# Fitting a nanobody to a DUF3197 domain-containing protein

The nanobody studied here covers a largely helical surface of a DUF3197 domain-containing protein, where alanine, leucine and valine side chains lie among polar and charged neighbors.

Target sequence: MELVGTRGAPRETLADLKDALKGLSFDQAVVTLVTDWQDQRKNARYAVFVRDGSRHILTMDAFGPRFGPEGDDALREMVEWFQARGVTHFYESVFPPSEYSGLFELDGAEATALLVATANPADPLLYIRRGYTSRM

Starting nanobody: EVQVVESGGGLVQPGGSLRLSCAASGFSLSSSKIAMGWYRQAPGNQHERVAIILSSGYTLYPDSVKGRFTISRDNAKNTGYLQMNSLKSEDTAVYYCAAINVLSIVPKYWGQGTQVTVSS

This is the structural model for those sequences.
């Protein structure tokens, strides 16, 4: 598990993520958005987990409306960046707010197991069209 | 070959209890790279996660079963368990066990499921 970025720093974290993903083949990449969403995404935080069999990369939580308009813009930009590189399957893992921070303190193998176990298929349009807007 | 096989499903009255078993073969639950999960699917619904247990003993439950369901594992028997108490009609579903190996390209290994029916 490679942990990248800085909590609450959306632009720095996105740049670190892109740098960490240099040379990765995206045709086999699995992208999981990791959020503390409870009933709505209006104040949600996001991290992103990327795996391609041998590499497991997790960002710090820096994306989404919890971190203001810049955080929300970075979330949309990150999803668009993956789509442009051929990622077609997105997932979302949801953790209760009380357990979210503990994810980053787990052993890397355990964090990966938990992220895989909690992942559900997600529609990337949710994040491109201002991903913090709930479906009312 | 890596397998998990569920057992212990059946018909039970509301308020009753049931214990599901998940027997693993082809790998060891003692490995720090192995987690286990229980999932369920009712007709017309997506899979719902109902319990996760990590090799450290860390557990996670959704609010819908928290306090009623308990996941555990017995590494000596290479078997995981789901204790389901205070069962409700809403718990009626096919229950699936998964072993999660983070070193595998295909990290989840599913069982074939066991039916749980909660009806008076």
């Amino acid at each position: 598990m490679e942990l990248v970025g800085t909590r609450g720093a959306p632009r720095e974290t996105l740049a670190d993520l892109k740098d960490a993903l240099k040379g990765l083949s995206f045709d086999q990449a699995v992208v999981t958005l990791v959020t503390d969403w409870q009933d709505q995404r209006k104040n949600a935080r996001y991290a992103v987990f990327v795996r391609d069999g041998s590499r497991h990369i997790l960002t710090m939580d820096a994306f989404g409306p919890r971190f203001g308009p810049e955080g929300d813009d970075a979330l949309r930009e990150m999803v668009e960046w993956f789509q442009a590189r051929g990622v077609t399957h997105f997932y979302e893992s949801v953790f209760p707010p009380s357990e979210y921070s503990g994810l980053f303190e787990l052993d890397g193998a355990e964090a990966t197991a938990l992220l895989v176990a909690t992942a559900n298929p997600a529609d990337p349009l949710l994040y491109i069209r201002r991903g913090y807007t709930s479906r009312m | 070959e890596v397998q998990v096989v569920e057992s212990g499903g059946g018909l039970v009255q509301p308020g009753g209890s049931l214990r599901l078993s998940c027997a693993a073969s082809g790998f060891s639950l003692s490995s720090s790279k192995i987690a286990m999960g229980w999932y369920r699917q009712a007709p017309g619904n997506q899979h719902e996660r109902v319990a996760i247990i990590l090799s450290s003993g860390y557990t996670l439950y959704p609010d819908s079963v928290k306090g009623r369901f308990t996941i555990s594992r017995d590494n000596a028997k290479n078997t995981g368990y789901l204790q389901m108490n205070s069962l409700k009609s809403e718990d009626t579903a096919v229950y699936y066990c998964a072993a999660i190996n983070v070193l595998s390209i295909v990290p989840k290994y599913w069982g074939q499921g066991t039916q749980v029916t909660v009806s008076s």

Residues are numbered sequentially along each chain, not by an antibody scheme, and every mutation is in the binder. All structures and outcomes come from computation, with nothing measured at the bench. Each variant is built from and compared with the working design, the highest-ranking sequence so far.

## 1. L60N

L60, in CDR2, rests against target F95. With asparagine in its place, the variant ranks far higher and becomes the working design.

The nanobody shifts its pose, and N60 meets target L114. Binder R49 gains a salt bridge to target E99 and contact with L114, while binder Y58 reaches target E110, although binder I52 and K108 give up some contact. The benefit probably comes from this reseating more than from asparagine's own packing.

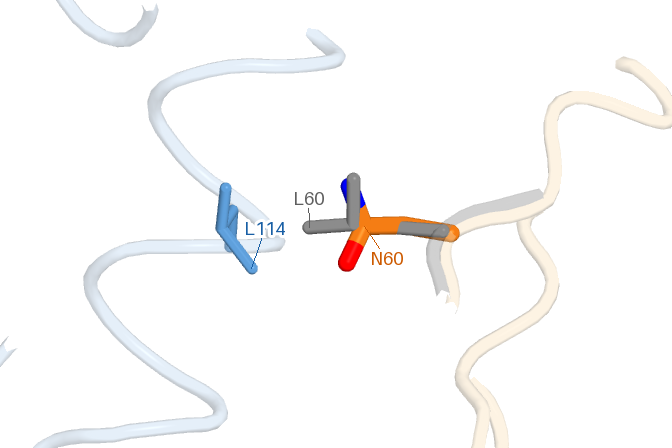
L60N near target L114, with the old binder laid onto the new pose, the old side chain gray, the new one orange and the target residue blue. These views use one predicted model apiece and draw its polar contacts as dashes; a bond that most other predictions lack is treated as absent in the text.

## 2. A35V+M36L

Neither A35 nor M36, both in CDR1, touches the target consistently. The variant ranks higher, and both mutations are carried forward.

V35 now lies against target A113, which binder V102 no longer touches, while L36 stays off the interface. Valine's extra methyl groups plausibly fill space beside the small alanine, but an indirect contribution from L36 cannot be excluded.

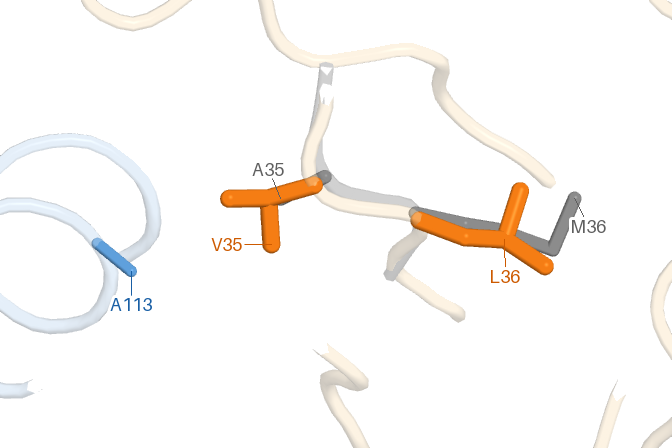
A35V+M36L shown with target A113.

## 3. I52V+I105Y

I52, in CDR2, covers target A113, L114 and A117. I105, in CDR3, nestles among target Q28, V30 and H89 and makes a backbone hydrogen bond to Y91. This pair of mutations ranks far lower and is dropped.

V52 only grazes target L114 and A117. Y105 keeps target V30 and hydrogen bonds to the backbone of Q28, but loses H89 and Y91. Valine may be too short for one site and tyrosine too bulky for the other; their effects cannot be separated.

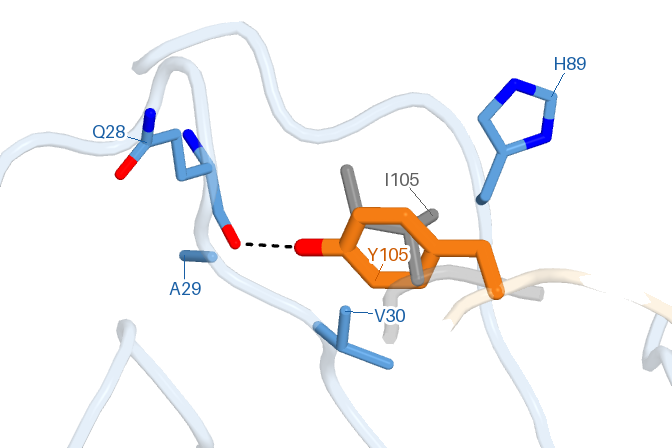
I105Y beside target Q28, A29, V30 and H89.

## 4. Y58W+V102K

Y58, in CDR2, leans on target E110. V102, in CDR3, contacts target T112 and V116 and forms a backbone hydrogen bond to R51. The result ranks far lower, so the working design stands.

No reliable arrangement of the complex emerges, leaving no new contacts to read. A long, charged lysine may be hard to accommodate where valine meets a largely nonpolar patch, though the large tryptophan could also contribute.

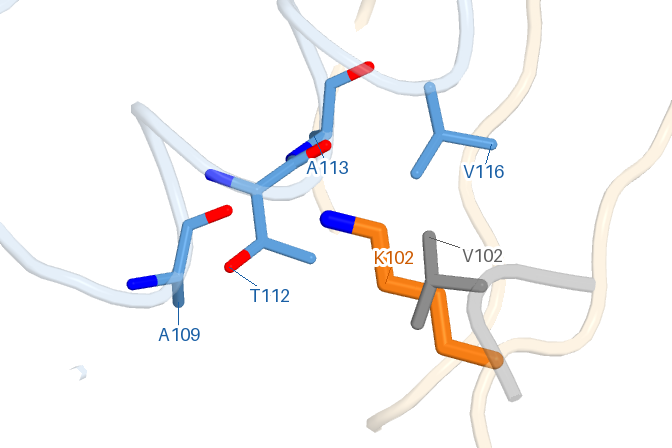
V102K laid onto the earlier design's pose, near target A109, T112, A113 and V116.

## 5. I52F+V106W

I52 sits against target A113, L114 and A117, whereas V106, in CDR3, only brushes target Y91. Making both aromatic ranks far lower, and neither change is kept.

The binder cannot be placed with confidence. One possible cause is that a rigid phenyl ring has too little room against the target helix, but the tryptophan's share is unknown.

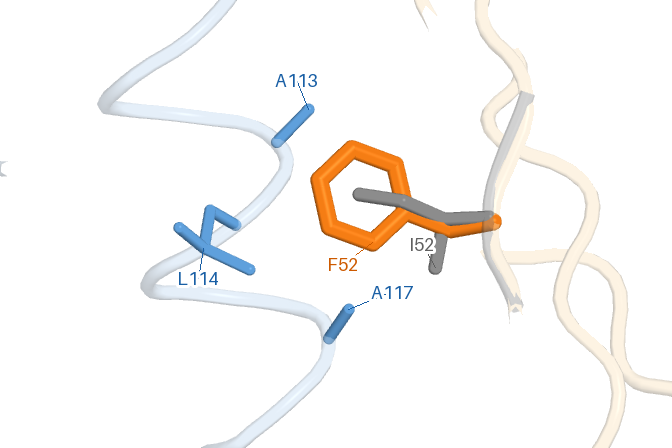
I52F superimposed on the earlier design's pose, with target A113, L114 and A117.

## 6. S31D+L103N

S31, in CDR1, has no lasting contact with the target, and L103, in CDR3, touches target S54. The variant ranks higher, and both mutations join the working design.

N103 lies along target loop residues G53 and S54 and hydrogen bonds to H56, while D31 remains out of contact. An amide can donate and accept hydrogen bonds, so it probably suits this polar site better than leucine does. The added charge at position 31 could still play a part.

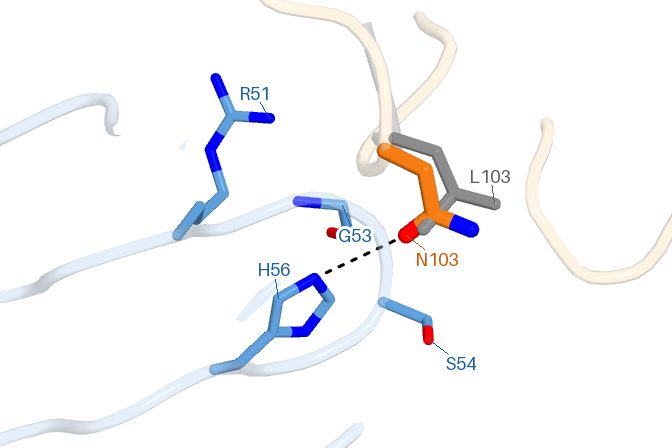
L103N among target R51, G53, S54 and H56.

## 7. I100F+N103Y

I100, in CDR3, contacts target V116 and A117, while N103 engages target G53, S54 and H56. With rings at both positions, the design ranks lower and is set aside.

F100 adds contact with target A113. Y103 rests on target H56 but loses the hydrogen bond and the loop contacts. Binder V102 also leaves target V116, and binder I105 leaves target H89, suggesting that the added bulk disturbs how CDR3 sits.

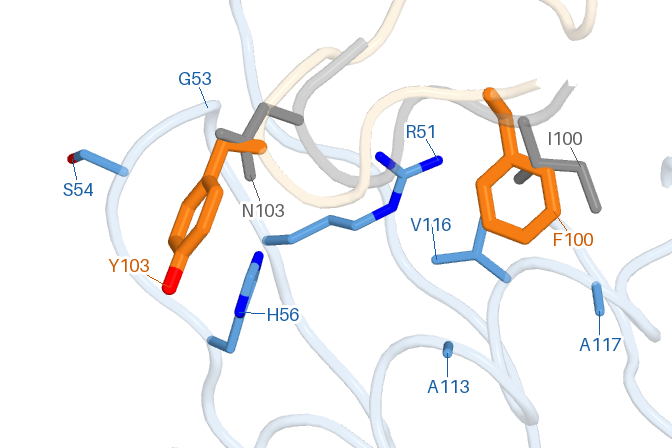
I100F+N103Y with target R51, G53, S54, H56, A113, V116 and A117.

## 8. N103T+I105A

N103 touches target G53 and S54 and bonds to H56; I105 fills the site formed by target Q28, V30 and H89. This variant ranks lower and is not retained.

T103 contacts only target G53. A105 merely skims its surroundings, and the backbone hydrogen bond to target Y91 disappears. Both replacements seem to lack the reach of the residues they replace, and either could account for the drop.

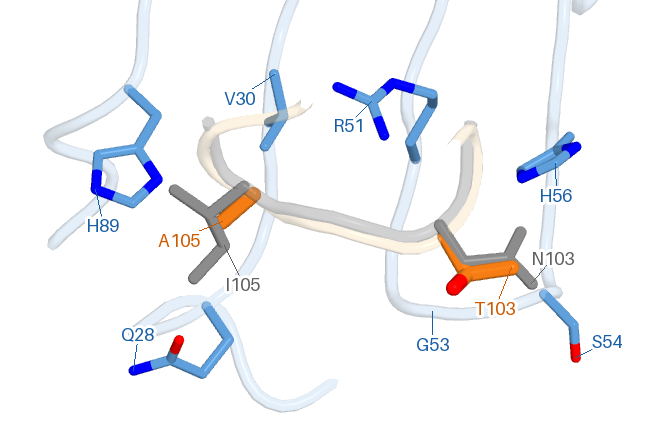
N103T+I105A with target Q28, V30, R51, G53, S54, H56 and H89.

## 9. Y58N

The ring of Y58 lies against target E110. Asparagine ranks about the same, so the working design keeps tyrosine.

N58 preserves that contact and adds a hydrogen bond to the glutamate. A new hydrogen bond need not improve predicted affinity, perhaps because both partners must give up bonds to water to form it.

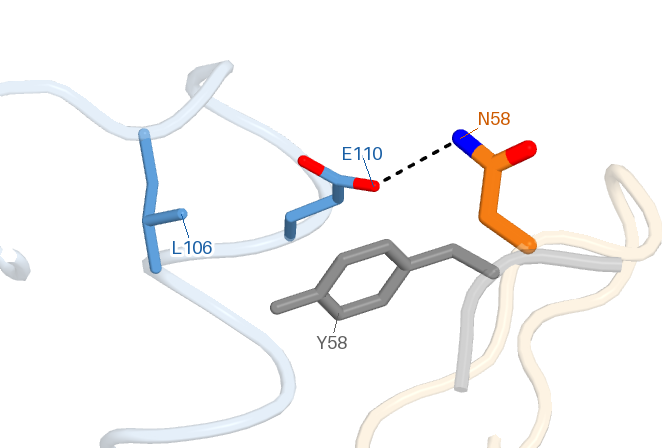
Y58N next to target L106 and E110.

## 10. Y58F+N60G

In CDR2, Y58 contacts target E110 and N60 contacts target L114. The ranking hardly moves, and the working design is unchanged.

F58 touches target L106 as well as E110. G60 makes no regular contact, and binder R49 loses target L114. Unless the mutations offset each other, neither the tyrosine hydroxyl nor the asparagine side chain appears essential.

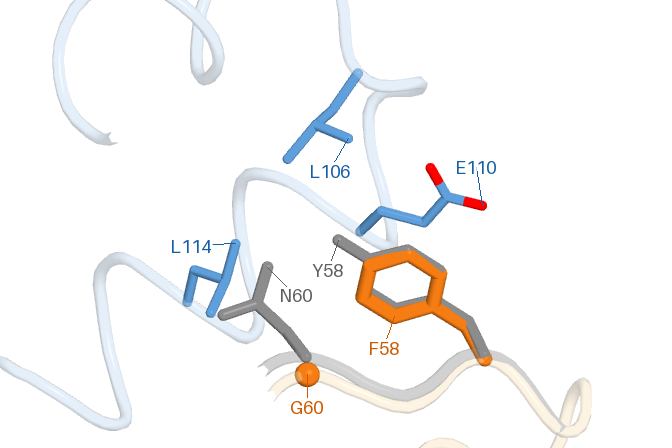
Y58F+N60G with target L106, E110 and L114.

## 11. Y58G

Glycine removes the side chain with which Y58 meets target E110. The variant ranks roughly level with the working design, which stays in place.

G58 has no persistent partner on the target, while binder R49 picks up contact with target T118. Because this mutation stands alone, it is good evidence that the ring contributes little to predicted binding.

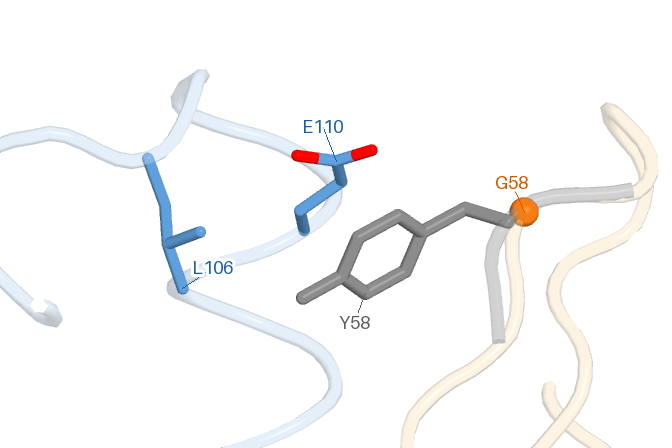
Y58G shown beside target L106 and E110.

## 12. N60L+N103L

N60 touches target L114, and N103 meets target G53, S54 and H56. Restoring both starting leucines ranks far lower, so the asparagines stay.

L60 still contacts target L114, but L103 has only glancing contacts and cannot form the side-chain hydrogen bond to target H56. That loss is a likely contributor. Variant 1 suggests that leucine at position 60 also carries a cost, although its contact here does not show why.

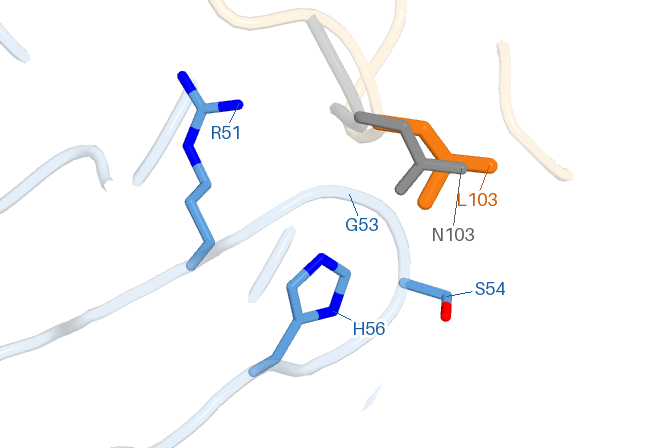
N103L near target R51, G53, S54 and H56.

## 13. I52W+V102T

Both residues face the target helix, I52 at A113 and L114, and V102 at T112 and V116. The combination ranks far lower and is discarded.

The prediction does not settle on a trustworthy complex. Tryptophan may crowd the helix, while threonine, though shaped like valine, may bury a hydroxyl without a partner. Neither explanation is tested alone.

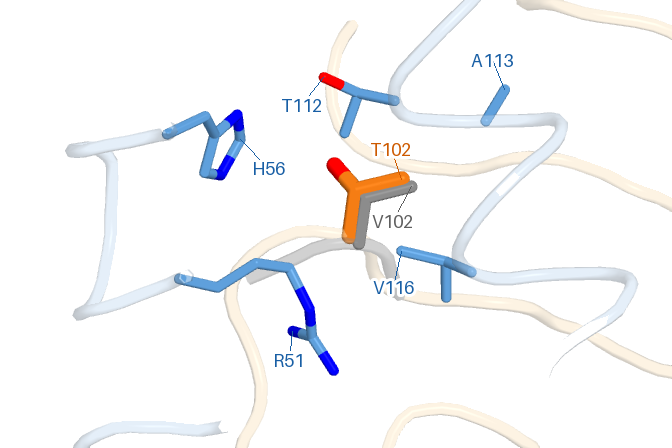
V102T overlaid on the earlier design's pose, with target R51, H56, T112, A113 and V116.

## 14. Y58K+N60M

Y58 rests on target E110, with N60 nearby on target L114. Lysine and methionine leave the ranking essentially unchanged and are not adopted.

K58 forms a salt bridge with target E110, and M60 touches that glutamate instead of L114. Charge pairs accessible to water often yield little net energy, which may apply here and fits the tolerance of glycine at position 58.

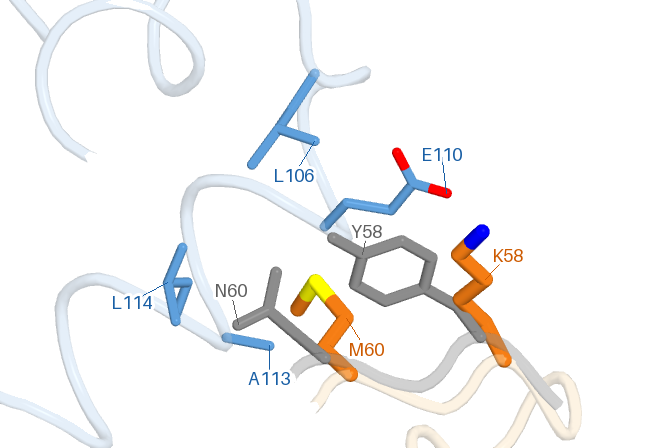
Y58K+N60M with target L106, E110, A113 and L114.

## 15. I52R

I52 makes nonpolar contact with target A113 and L114. Arginine here ranks far lower, and isoleucine remains.

No dependable binding geometry is found. This time the effect belongs to position 52 alone: a long, charged side chain probably cannot fit, or stay hydrated, against this hydrophobic face.

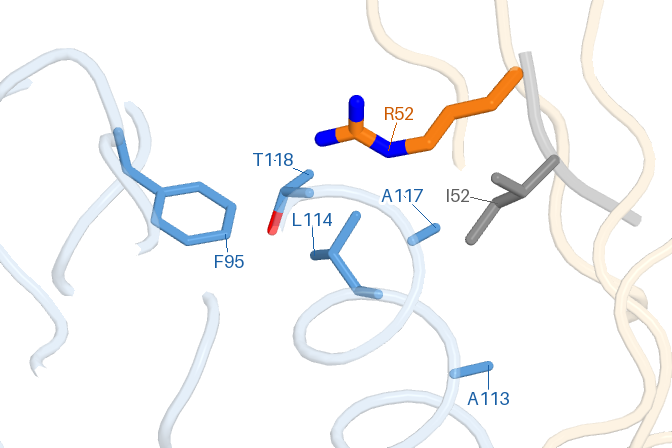
I52R placed on the earlier design's pose, near target F95, A113, L114, A117 and T118.

## 16. Y58L+I105N

Y58 contacts target E110, while I105 sits among target Q28, V30 and H89. The variant ranks far lower and is left behind.

L58 keeps the glutamate contact. N105 hydrogen bonds to target Q28 but loses the packing and the backbone bond to target Y91, and contacts along the helix rearrange. Since position 58 accepts very different residues, the loss of hydrophobic fit at 105 is the likelier cause.

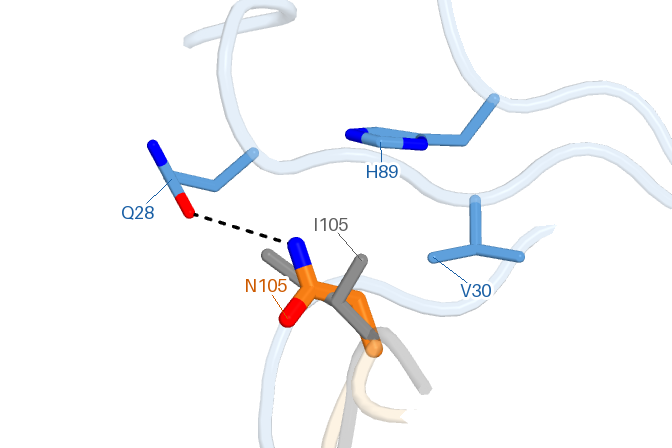
I105N beside target Q28, V30 and H89.

## 17. I52L+K108E

I52 touches target A113 and L114. K108, in CDR3, lies against target A117 and hydrogen bonds to the backbone of A117 and A119. Together the mutations rank lower, and neither is carried forward.

L52 contacts target L114 and A117, leaving A113. E108 loses the hydrogen bonds and scarcely reaches target V116, and binder I105 loses its bond to target Y91. Glutamate cannot donate to backbone carbonyls as lysine can, which may explain the result, although leucine's different branching could matter too.

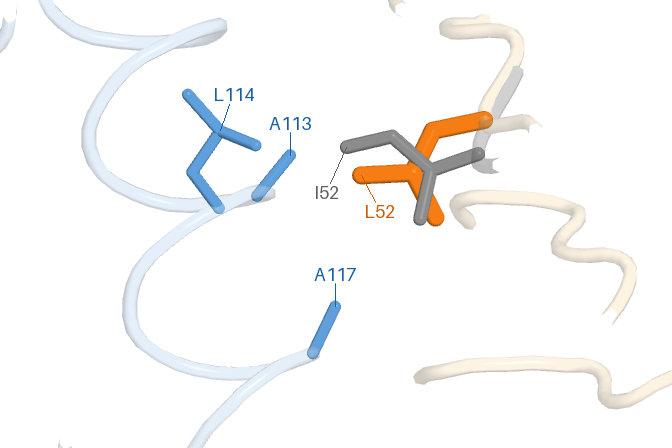
I52L against target A113, L114 and A117.

## 18. N101V

N101, in CDR3, makes only marginal contact with target R51. With valine, the variant ranks far lower, so asparagine is retained.

V101 has no stable contact, a difference too small to explain the outcome. Elsewhere, binder V102 loses target T112 and V116, and binder L54 loses target E110. N101 may therefore help shape the loop that positions its neighbors.

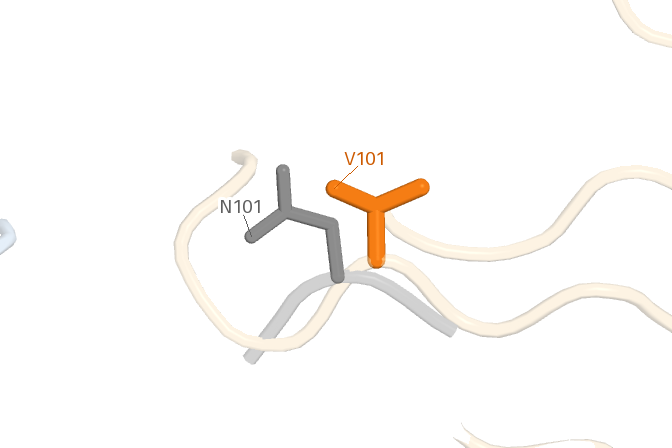
N101V, with no target residue near enough to be drawn.

## The resulting design

Variant 6 is the best overall. It carries S31D+A35V+M36L+L60N+L103N, ranks far higher than the starting nanobody and has a confidently predicted interface.

Final sequence: EVQVVESGGGLVQPGGSLRLSCAASGFSLSDSKIVLGWYRQAPGNQHERVAIILSSGYTNYPDSVKGRFTISRDNAKNTGYLQMNSLKSEDTAVYYCAAINVNSIVPKYWGQGTQVTVSS

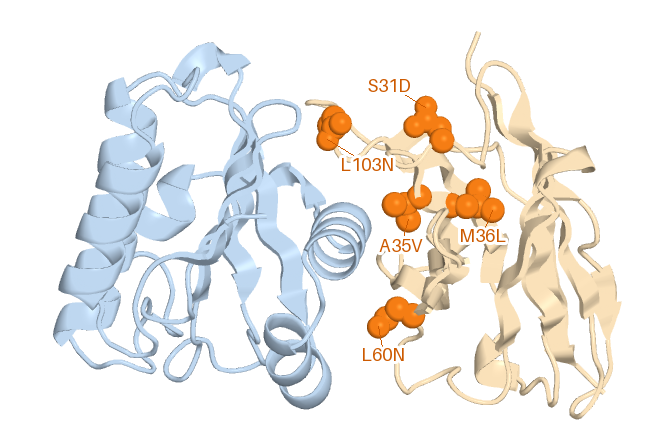
The whole final complex, with the target pale blue, the binder pale orange and side chains that differ from the start as orange spheres.

## What this target wants from a binder

The predictions favor aliphatic side chains against the target helix from A109 to A117, supplied by binder V35, I52, L54, I100 and V102. Isoleucine is preferred at 52, and also at 105, which meets target Q28, V30 and H89.

Polar contacts surround this core. Binder N103 offers an amide to target H56, binder R49 pairs with target E99, and binder Y39 and K108 hydrogen bond to the target backbone around A117. Asparagine is favored over valine at binder position 101, possibly for loop shape. Position 58 is permissive, and position 60 appears to accept asparagine, glycine or methionine.

The predictions argue most directly against leucine at 60, arginine at 52 and valine at 101. Paired mutations also caution against aromatic or shortened side chains at 52, polar or charged ones at 102, replacement of N103 or I105, and a negative charge at 108.